# Shaping a minibinder against a HicA family toxin

Target, a HicA family addiction module toxin: MAKLPVISGKEAVRAFERDGWRVVRRAKSRHIIMKKEGMVTTLSIPEHKVLDRGLLRSLIRDAYISIEKFNQLLKK

Starting design, an 89-residue minibinder: MERAFTILSQFDPEHPEEILLGIIAAPDEETARRKYRAGIRRAPAAIAAAVGAPVDVGSLSRNFSIQGTHDPSDAEDADENGVYLEVIR

Backbone model:
């Protein structure tokens, strides 16, 4: 079973970009808003130095990828 | 235990990148949903002004997704009701 990583908001953004998500807006609340063509979901990622683990799990769920795939994307 | 929740709702299907962002301080998801709904009902004119058009508050209340966070500092901009709303265009 792949382990959920301990990472920053910026690291999560980079991983999702490698899966075809792109930043479409930066909120005043310091959330980065990402969309992917063909997906109905939206990702809102706070620019925290360490992302909350529950939030990261929700983001990976809404990106429709596995934690294993997410970890592969981080290694780039 | 206080948590922070991110709520996302679309208000214009022709511009899916434009969203209503909610950051809600609440102990659980059910409470966060209630606070969000109450928040959009308290400020329909402010939401409409930020959107630049009348908004369907009922649709915003029914059609949203929720992403949980456990770090209450994410909700530091929340008001006295535990609600922060931002229209992103």
């Amino acid at each position: 079973m792949a382990k959920l990583p301990v990472i920053s908001g910026k690291e999560a953004v980079r991983a999702f970009e490698r899966d075809g998500w792109r930043v479409v807006r930066r909120a005043k609340s310091r959330h980065i808003i990402m969309k992917k063509e063909g997906m109905v979901t939206t990702l809102s990622i706070p620019e925290h130095k360490v992302l909350d683990r529950g939030l990261l799990r929700s983001l990976i769920r809404d990106a429709y990828i596995s934690i294993e795939k997410f970890n592969q994307l981080l290694k780039k | 235990m206080e948590r922070a929740f991110t709520i996302l709702s679309q208000f214009d299907p022709e511009h899916p990148e434009e969203i209503l962002l909610g950051i809600i301080a609440a102990p659980d998801e059910e409470t966060a949903r209630r606070k969000y709904r109450a928040g959009i009902r308290r400020a329909p004119a402010a939401i409409a002004a930020a959107v630049g058009a009348p908004v369907d508050v009922g649709s915003l209340s029914r059609n949203f997704s929720i992403q949980g966070t456990h770090d209450p500092s994410d909700a530091e901009d929340a008001d006295e009701n535990g609600v922060y709303l931002e229209v992103i265009r």

The site spanned the target's strands (including R25, H31, I33 and S44), nearby loops (K28, S29, T42, H48 and D52) and a helical stretch from G54 to D62. All structures and binding effects described here were computed, not measured. Each round applied swaps to the binder, starting from the best design so far.

## Strand contacts with the target's H31, K28 and T42

Round 1 introduced L21Q/E86P. L21 had rested on the target's H31, while E86 lay against target A27 and K28 and hydrogen-bonded to the backbone of K28 and S29. The pair was predicted to hurt binding severely, and no reliable pose emerged. Proline cannot make glutamate's side-chain bonds and can disrupt a strand, but either swap could have been responsible.

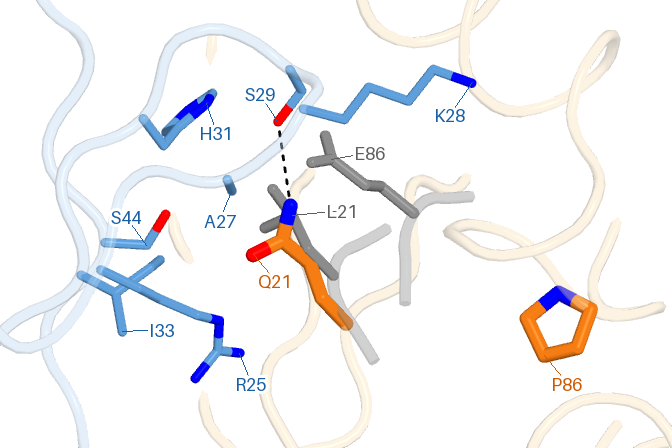
L21Q/E86P near target A27, K28, S29 and H31, with old side chains in gray, new ones in orange and target residues in blue. The close-ups each come from a single predicted structure, whose polar contacts are dashed; a bond that most other predictions lack is treated as absent in the text.

Round 2 tried Q67N. Q67 had hydrogen-bonded to the target's D62 and to the backbone of target T42 and S44. Predicted affinity fell, and the binder's placement became uncertain. Asparagine keeps the amide but is one carbon shorter, perhaps too short to bridge these partners.

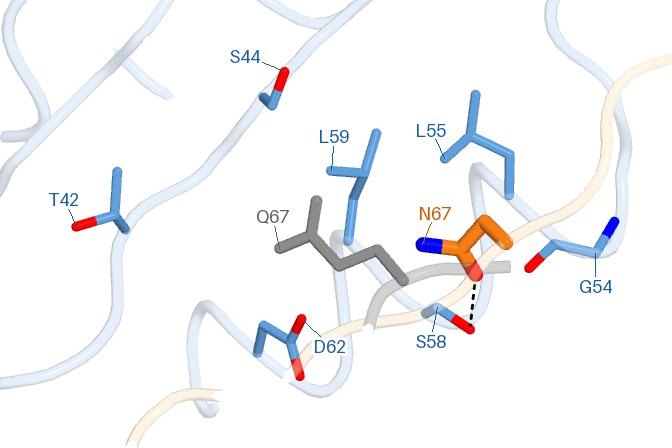
Q67N beside target T42, S44 and D62.

## The loop facing the target's D52 and L55

Round 3 made H70Q, replacing a histidine that leaned on the target's D52. The computed outcome was a large gain, and the swap was carried forward. Q70 packed against target P46 and H48 and hydrogen-bonded to H48 and the backbone of V50 and D52. A flexible amide probably reached polar groups that the rigid ring could not.

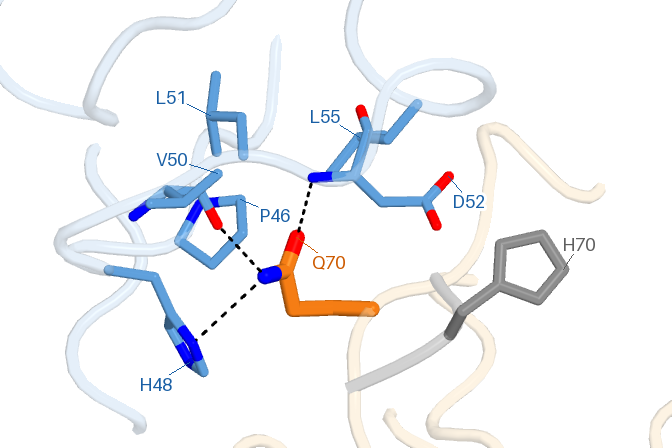
H70Q among target P46, H48, V50 and D52, with the old binder laid onto the new pose.

Round 4 tested G68H at a glycine that only grazed the target's L55. Modelled binding was greatly reduced, with no dependable pose. The loop may have needed glycine's small size or backbone freedom.

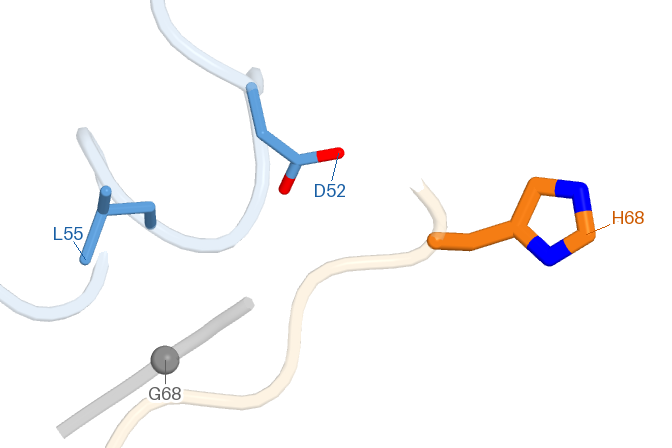
G68H, overlaid on the earlier pose, near target D52 and L55.

## Contacts across the target's strands

Round 5 combined P16D/E17P. Both original residues had made backbone hydrogen bonds to the target's K35, and E17 also packed against it. The variant was predicted to be a far poorer binder and had no convincing placement. Moving the proline may have reshaped the loop, though the swaps' effects could not be separated.

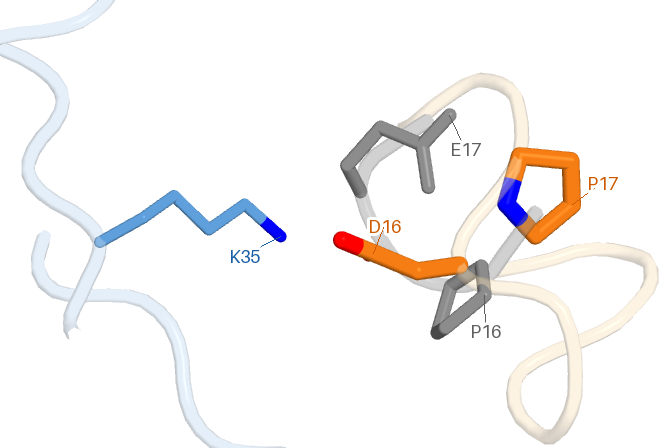
P16D/E17P, overlaid on the earlier pose, beside target K35.

Round 6 returned to Q67N, now alongside Q70. Besides its earlier bonds, Q67 here touched the target's L59 and made a backbone hydrogen bond to target S58. The modelled complex seemed much more loosely bound and lacked a trustworthy pose, again suggesting that glutamine's reach mattered.

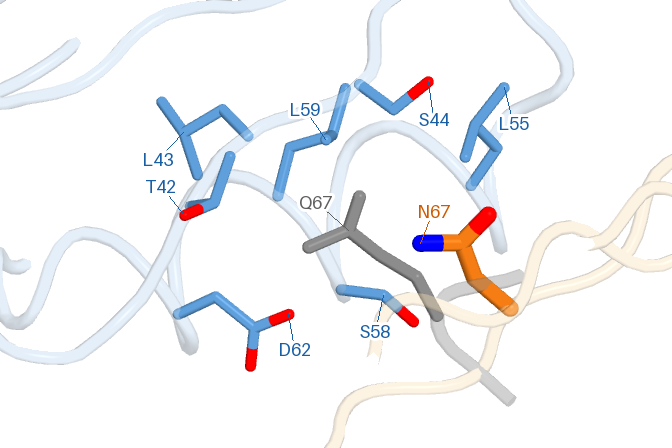
Q67N among target T42, S44, S58, L59 and D62.

Round 7 examined I23L, where isoleucine had packed on the target's H31. The swap was predicted to hurt binding badly. L23 still met H31, and binder E17 gained a salt bridge to target R25. However, binder R3 lost its salt bridge to target D52, and binder T6 and I19 left target H31 and T42. Leucine's different branching may have shifted how the binder's sheet sat.

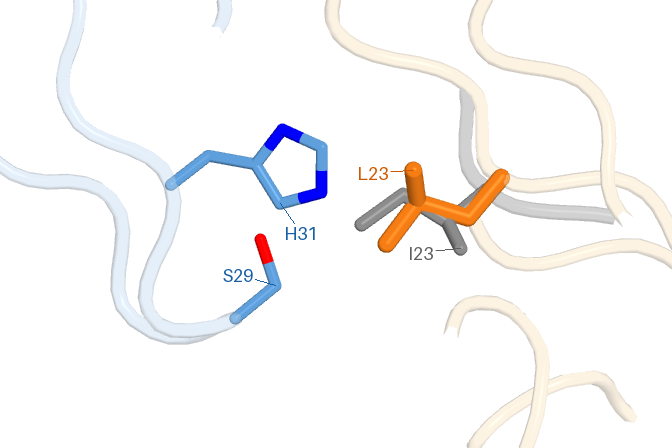
I23L next to target S29 and H31.

Round 8 brought together T6N/Q67E/D74A. T6 had touched the target's H31, Q67 had bridged target T42, S44 and D62, and D74 had hydrogen-bonded to target H31 and H48. Predicted affinity dropped steeply, leaving no credible pose. Glutamate could repel D62 and alanine cannot make aspartate's side-chain bonds, but no single cause was isolated.

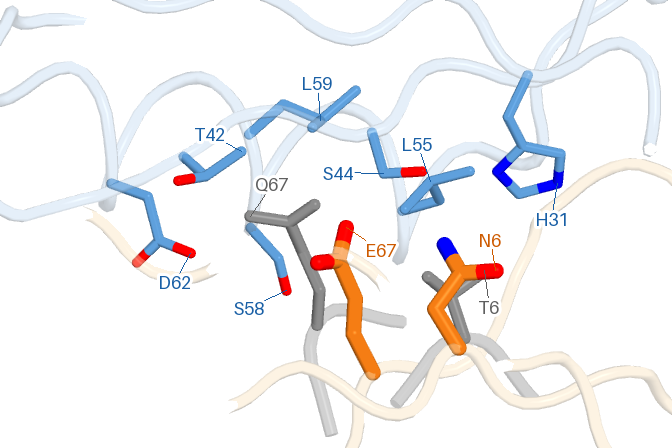
Q67E and T6N, overlaid on the earlier pose, near target H31, T42, S44 and D62.

Round 9 tried D77E at an aspartate that merely brushed the target's K28, S29 and R30. The computed result was a heavy loss, with the pose unresolved. Such faint contacts did not explain why a slightly longer acid mattered.

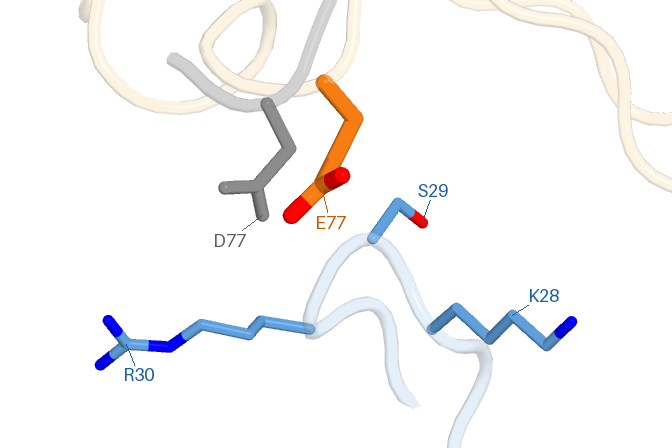
D77E near target K28, S29 and R30.

Round 10 applied L8F/I23V/Q67R. L8 had rested on the target's T42 and I23 on target H31, while Q67 held its hydrogen bonds to target T42, S44 and D62. Binding was expected to be sharply reduced, and no reliable complex formed in the prediction. The larger phenylalanine and arginine may have crowded the interface, or valine may have left a gap.

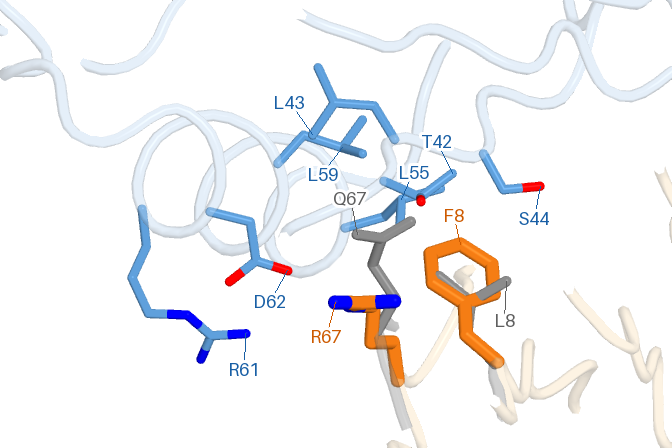
Q67R and L8F, overlaid on the earlier pose, near target T42, S44 and D62.

Round 11 paired L21T/L60V. L21 now only skimmed the target's A27, S29, H31 and S44, and L60 had no lasting target contact. The prediction was a much poorer binder. Neither new residue held the target steadily, and the binder's R3 and T6 lost target D52 and H31, as in round 7. Smaller side chains may have altered the binder's own packing.

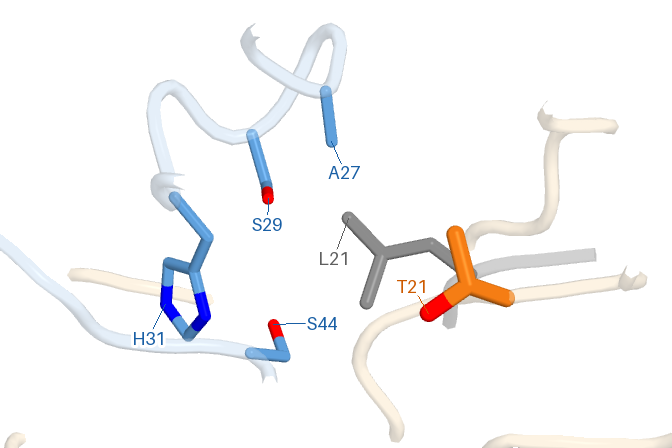
L21T facing target A27, S29, H31 and S44.

Round 12 introduced T6Y/L8H/Q10V. These positions had respectively touched the target's H31, touched target T42 and grazed target V40. The computed complex seemed far more loosely bound, with no clear pose. Rings at positions 6 and 8 may have been too bulky, although neither was tested alone.

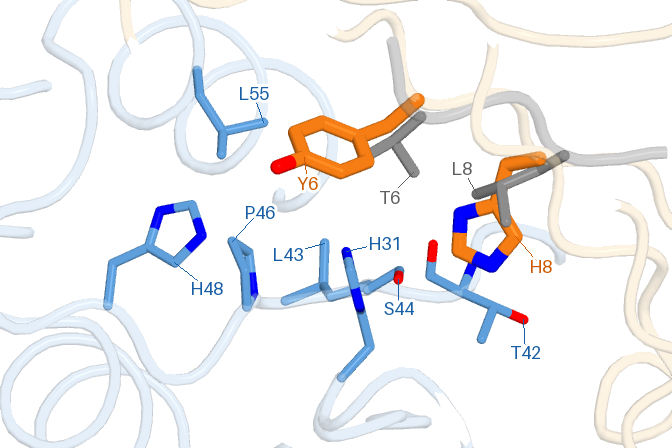
T6Y and L8H near target H31, T42 and S44.

## The rim of the site, from the target's R25 to D62

Round 13 tested S73T/E86A. S73 had barely reached the target's H48, whereas E86 packed on target A27 and K28 and bonded to the backbone of K28 and S29. The pair was predicted to hurt binding greatly and gave no dependable placement. As in round 1, losing the carboxylate was a plausible cause, but a second swap clouded the reading.

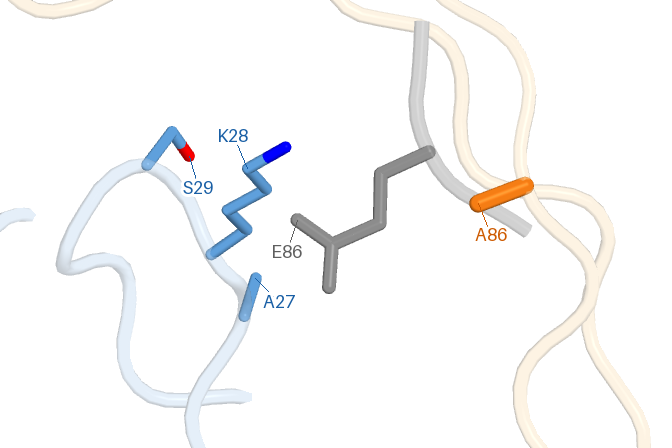
E86A beside target A27, K28 and S29.

Round 14 made T69P/I88V. T69 had hardly touched the target's D52 and L55, and I88 had packed on target R25 and I33. Predicted affinity rose, and both swaps were kept. P69 settled against target G54 and formed a backbone-to-backbone hydrogen bond with L55, while V88 retained R25 but released I33. Proline may have stiffened the loop with its carbonyl facing the helix, though the gain belonged to the pair.

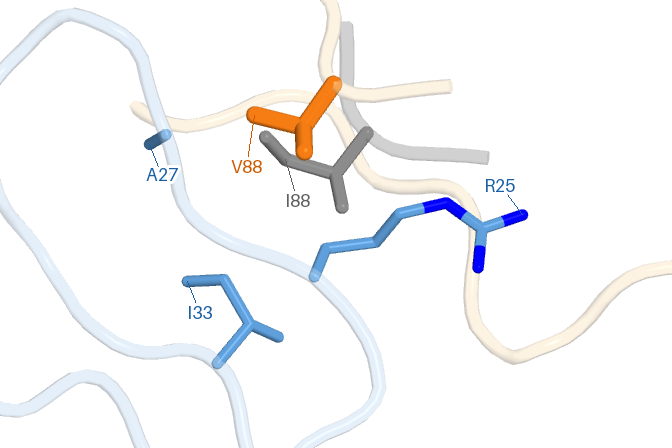
I88V near target R25, A27 and I33.

Round 15 combined S59R/S65Q/I66V. Neither serine had steadily touched the target, and I66 had made a backbone hydrogen bond to target R61. The computed outcome was a gain, and all three were carried forward. Q65 packed on target T41 and T42 and hydrogen-bonded to D62 and the T42 backbone. V66 preserved the R61 bond, and R59 made no lasting contact. Glutamine's longer reach was the likeliest explanation, but it was not tested separately.

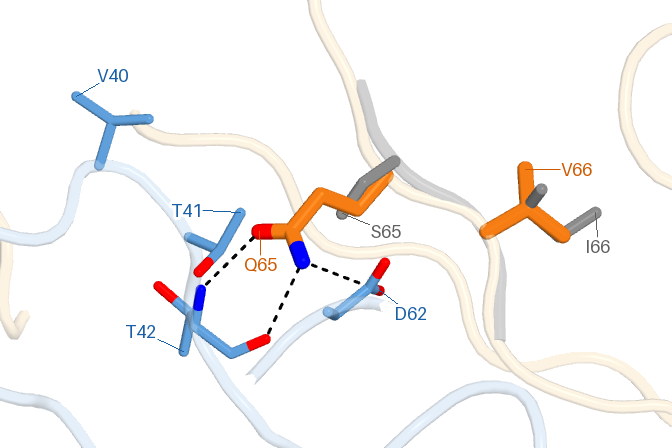
S65Q and I66V near target T41, T42 and D62.

Round 16 tried P16D alone, at a proline that now only brushed the target's K35. Modelled binding was strongly reduced. D16 made no salt bridge with that lysine, and despite new contacts elsewhere, binder E17, E18 and I19 lost their respective holds on target V24, R25 and I33. Proline had probably helped position this loop.

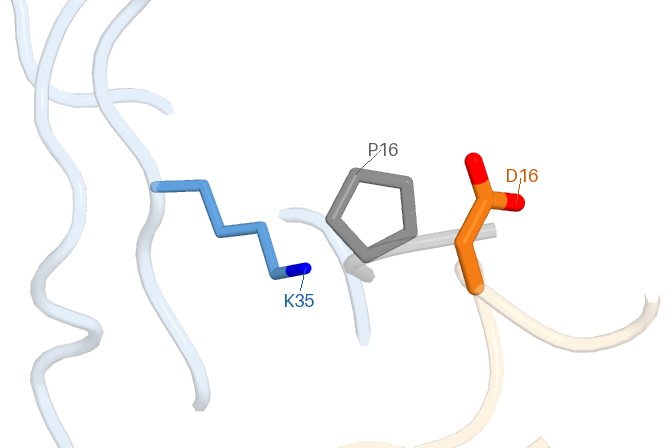
P16D beside target K35.

## What the target wants from a binder

The best design came from round 15 and carried S59R/S65Q/I66V/T69P/H70Q/I88V. It had a confidently modelled interface and was predicted to bind far better than the start.

Its sequence: MERAFTILSQFDPEHPEEILLGIIAAPDEETARRKYRAGIRRAPAAIAAAVGAPVDVGRLSRNFQVQGPQDPSDAEDADENGVYLEVVR

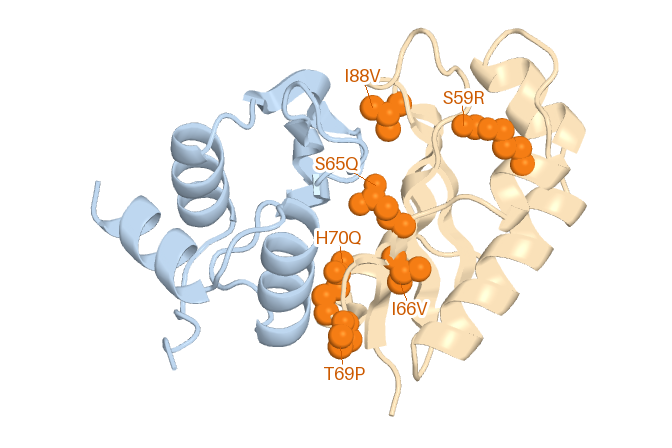
The whole final complex, with the target pale blue, the binder pale orange and side chains that differ from the start as orange spheres.

The predictions favored long, neutral amides at binder positions 65 and 67, bridging the target's strand backbone and D62. They also favored glycine, proline and glutamine at 68 to 70, along the target's helix. H70Q was the only gain traced to a single swap, although in the final model Q70 rested on target L55 without its earlier hydrogen bonds.

The binder's T6, L8, I19, L21 and I23 supplied modest-sized packing surfaces against target H31, I33, T42 and S44. Around them, binder acids met target R25 (E17 and E18), H31 and H48 (D74), and the K28–S29 loop (E86), while binder R3 paired with target D52.

The predictions argued against shortening binder Q67, putting a bulky residue at G68 or exchanging P16 for aspartate. Combined swaps also cautioned, less firmly, against rings at 6 and 8 and against removing the acids at 74 and 86. Even I23L and D77E brought large predicted losses, so neither chemical similarity nor a faint contact made a position safe to change.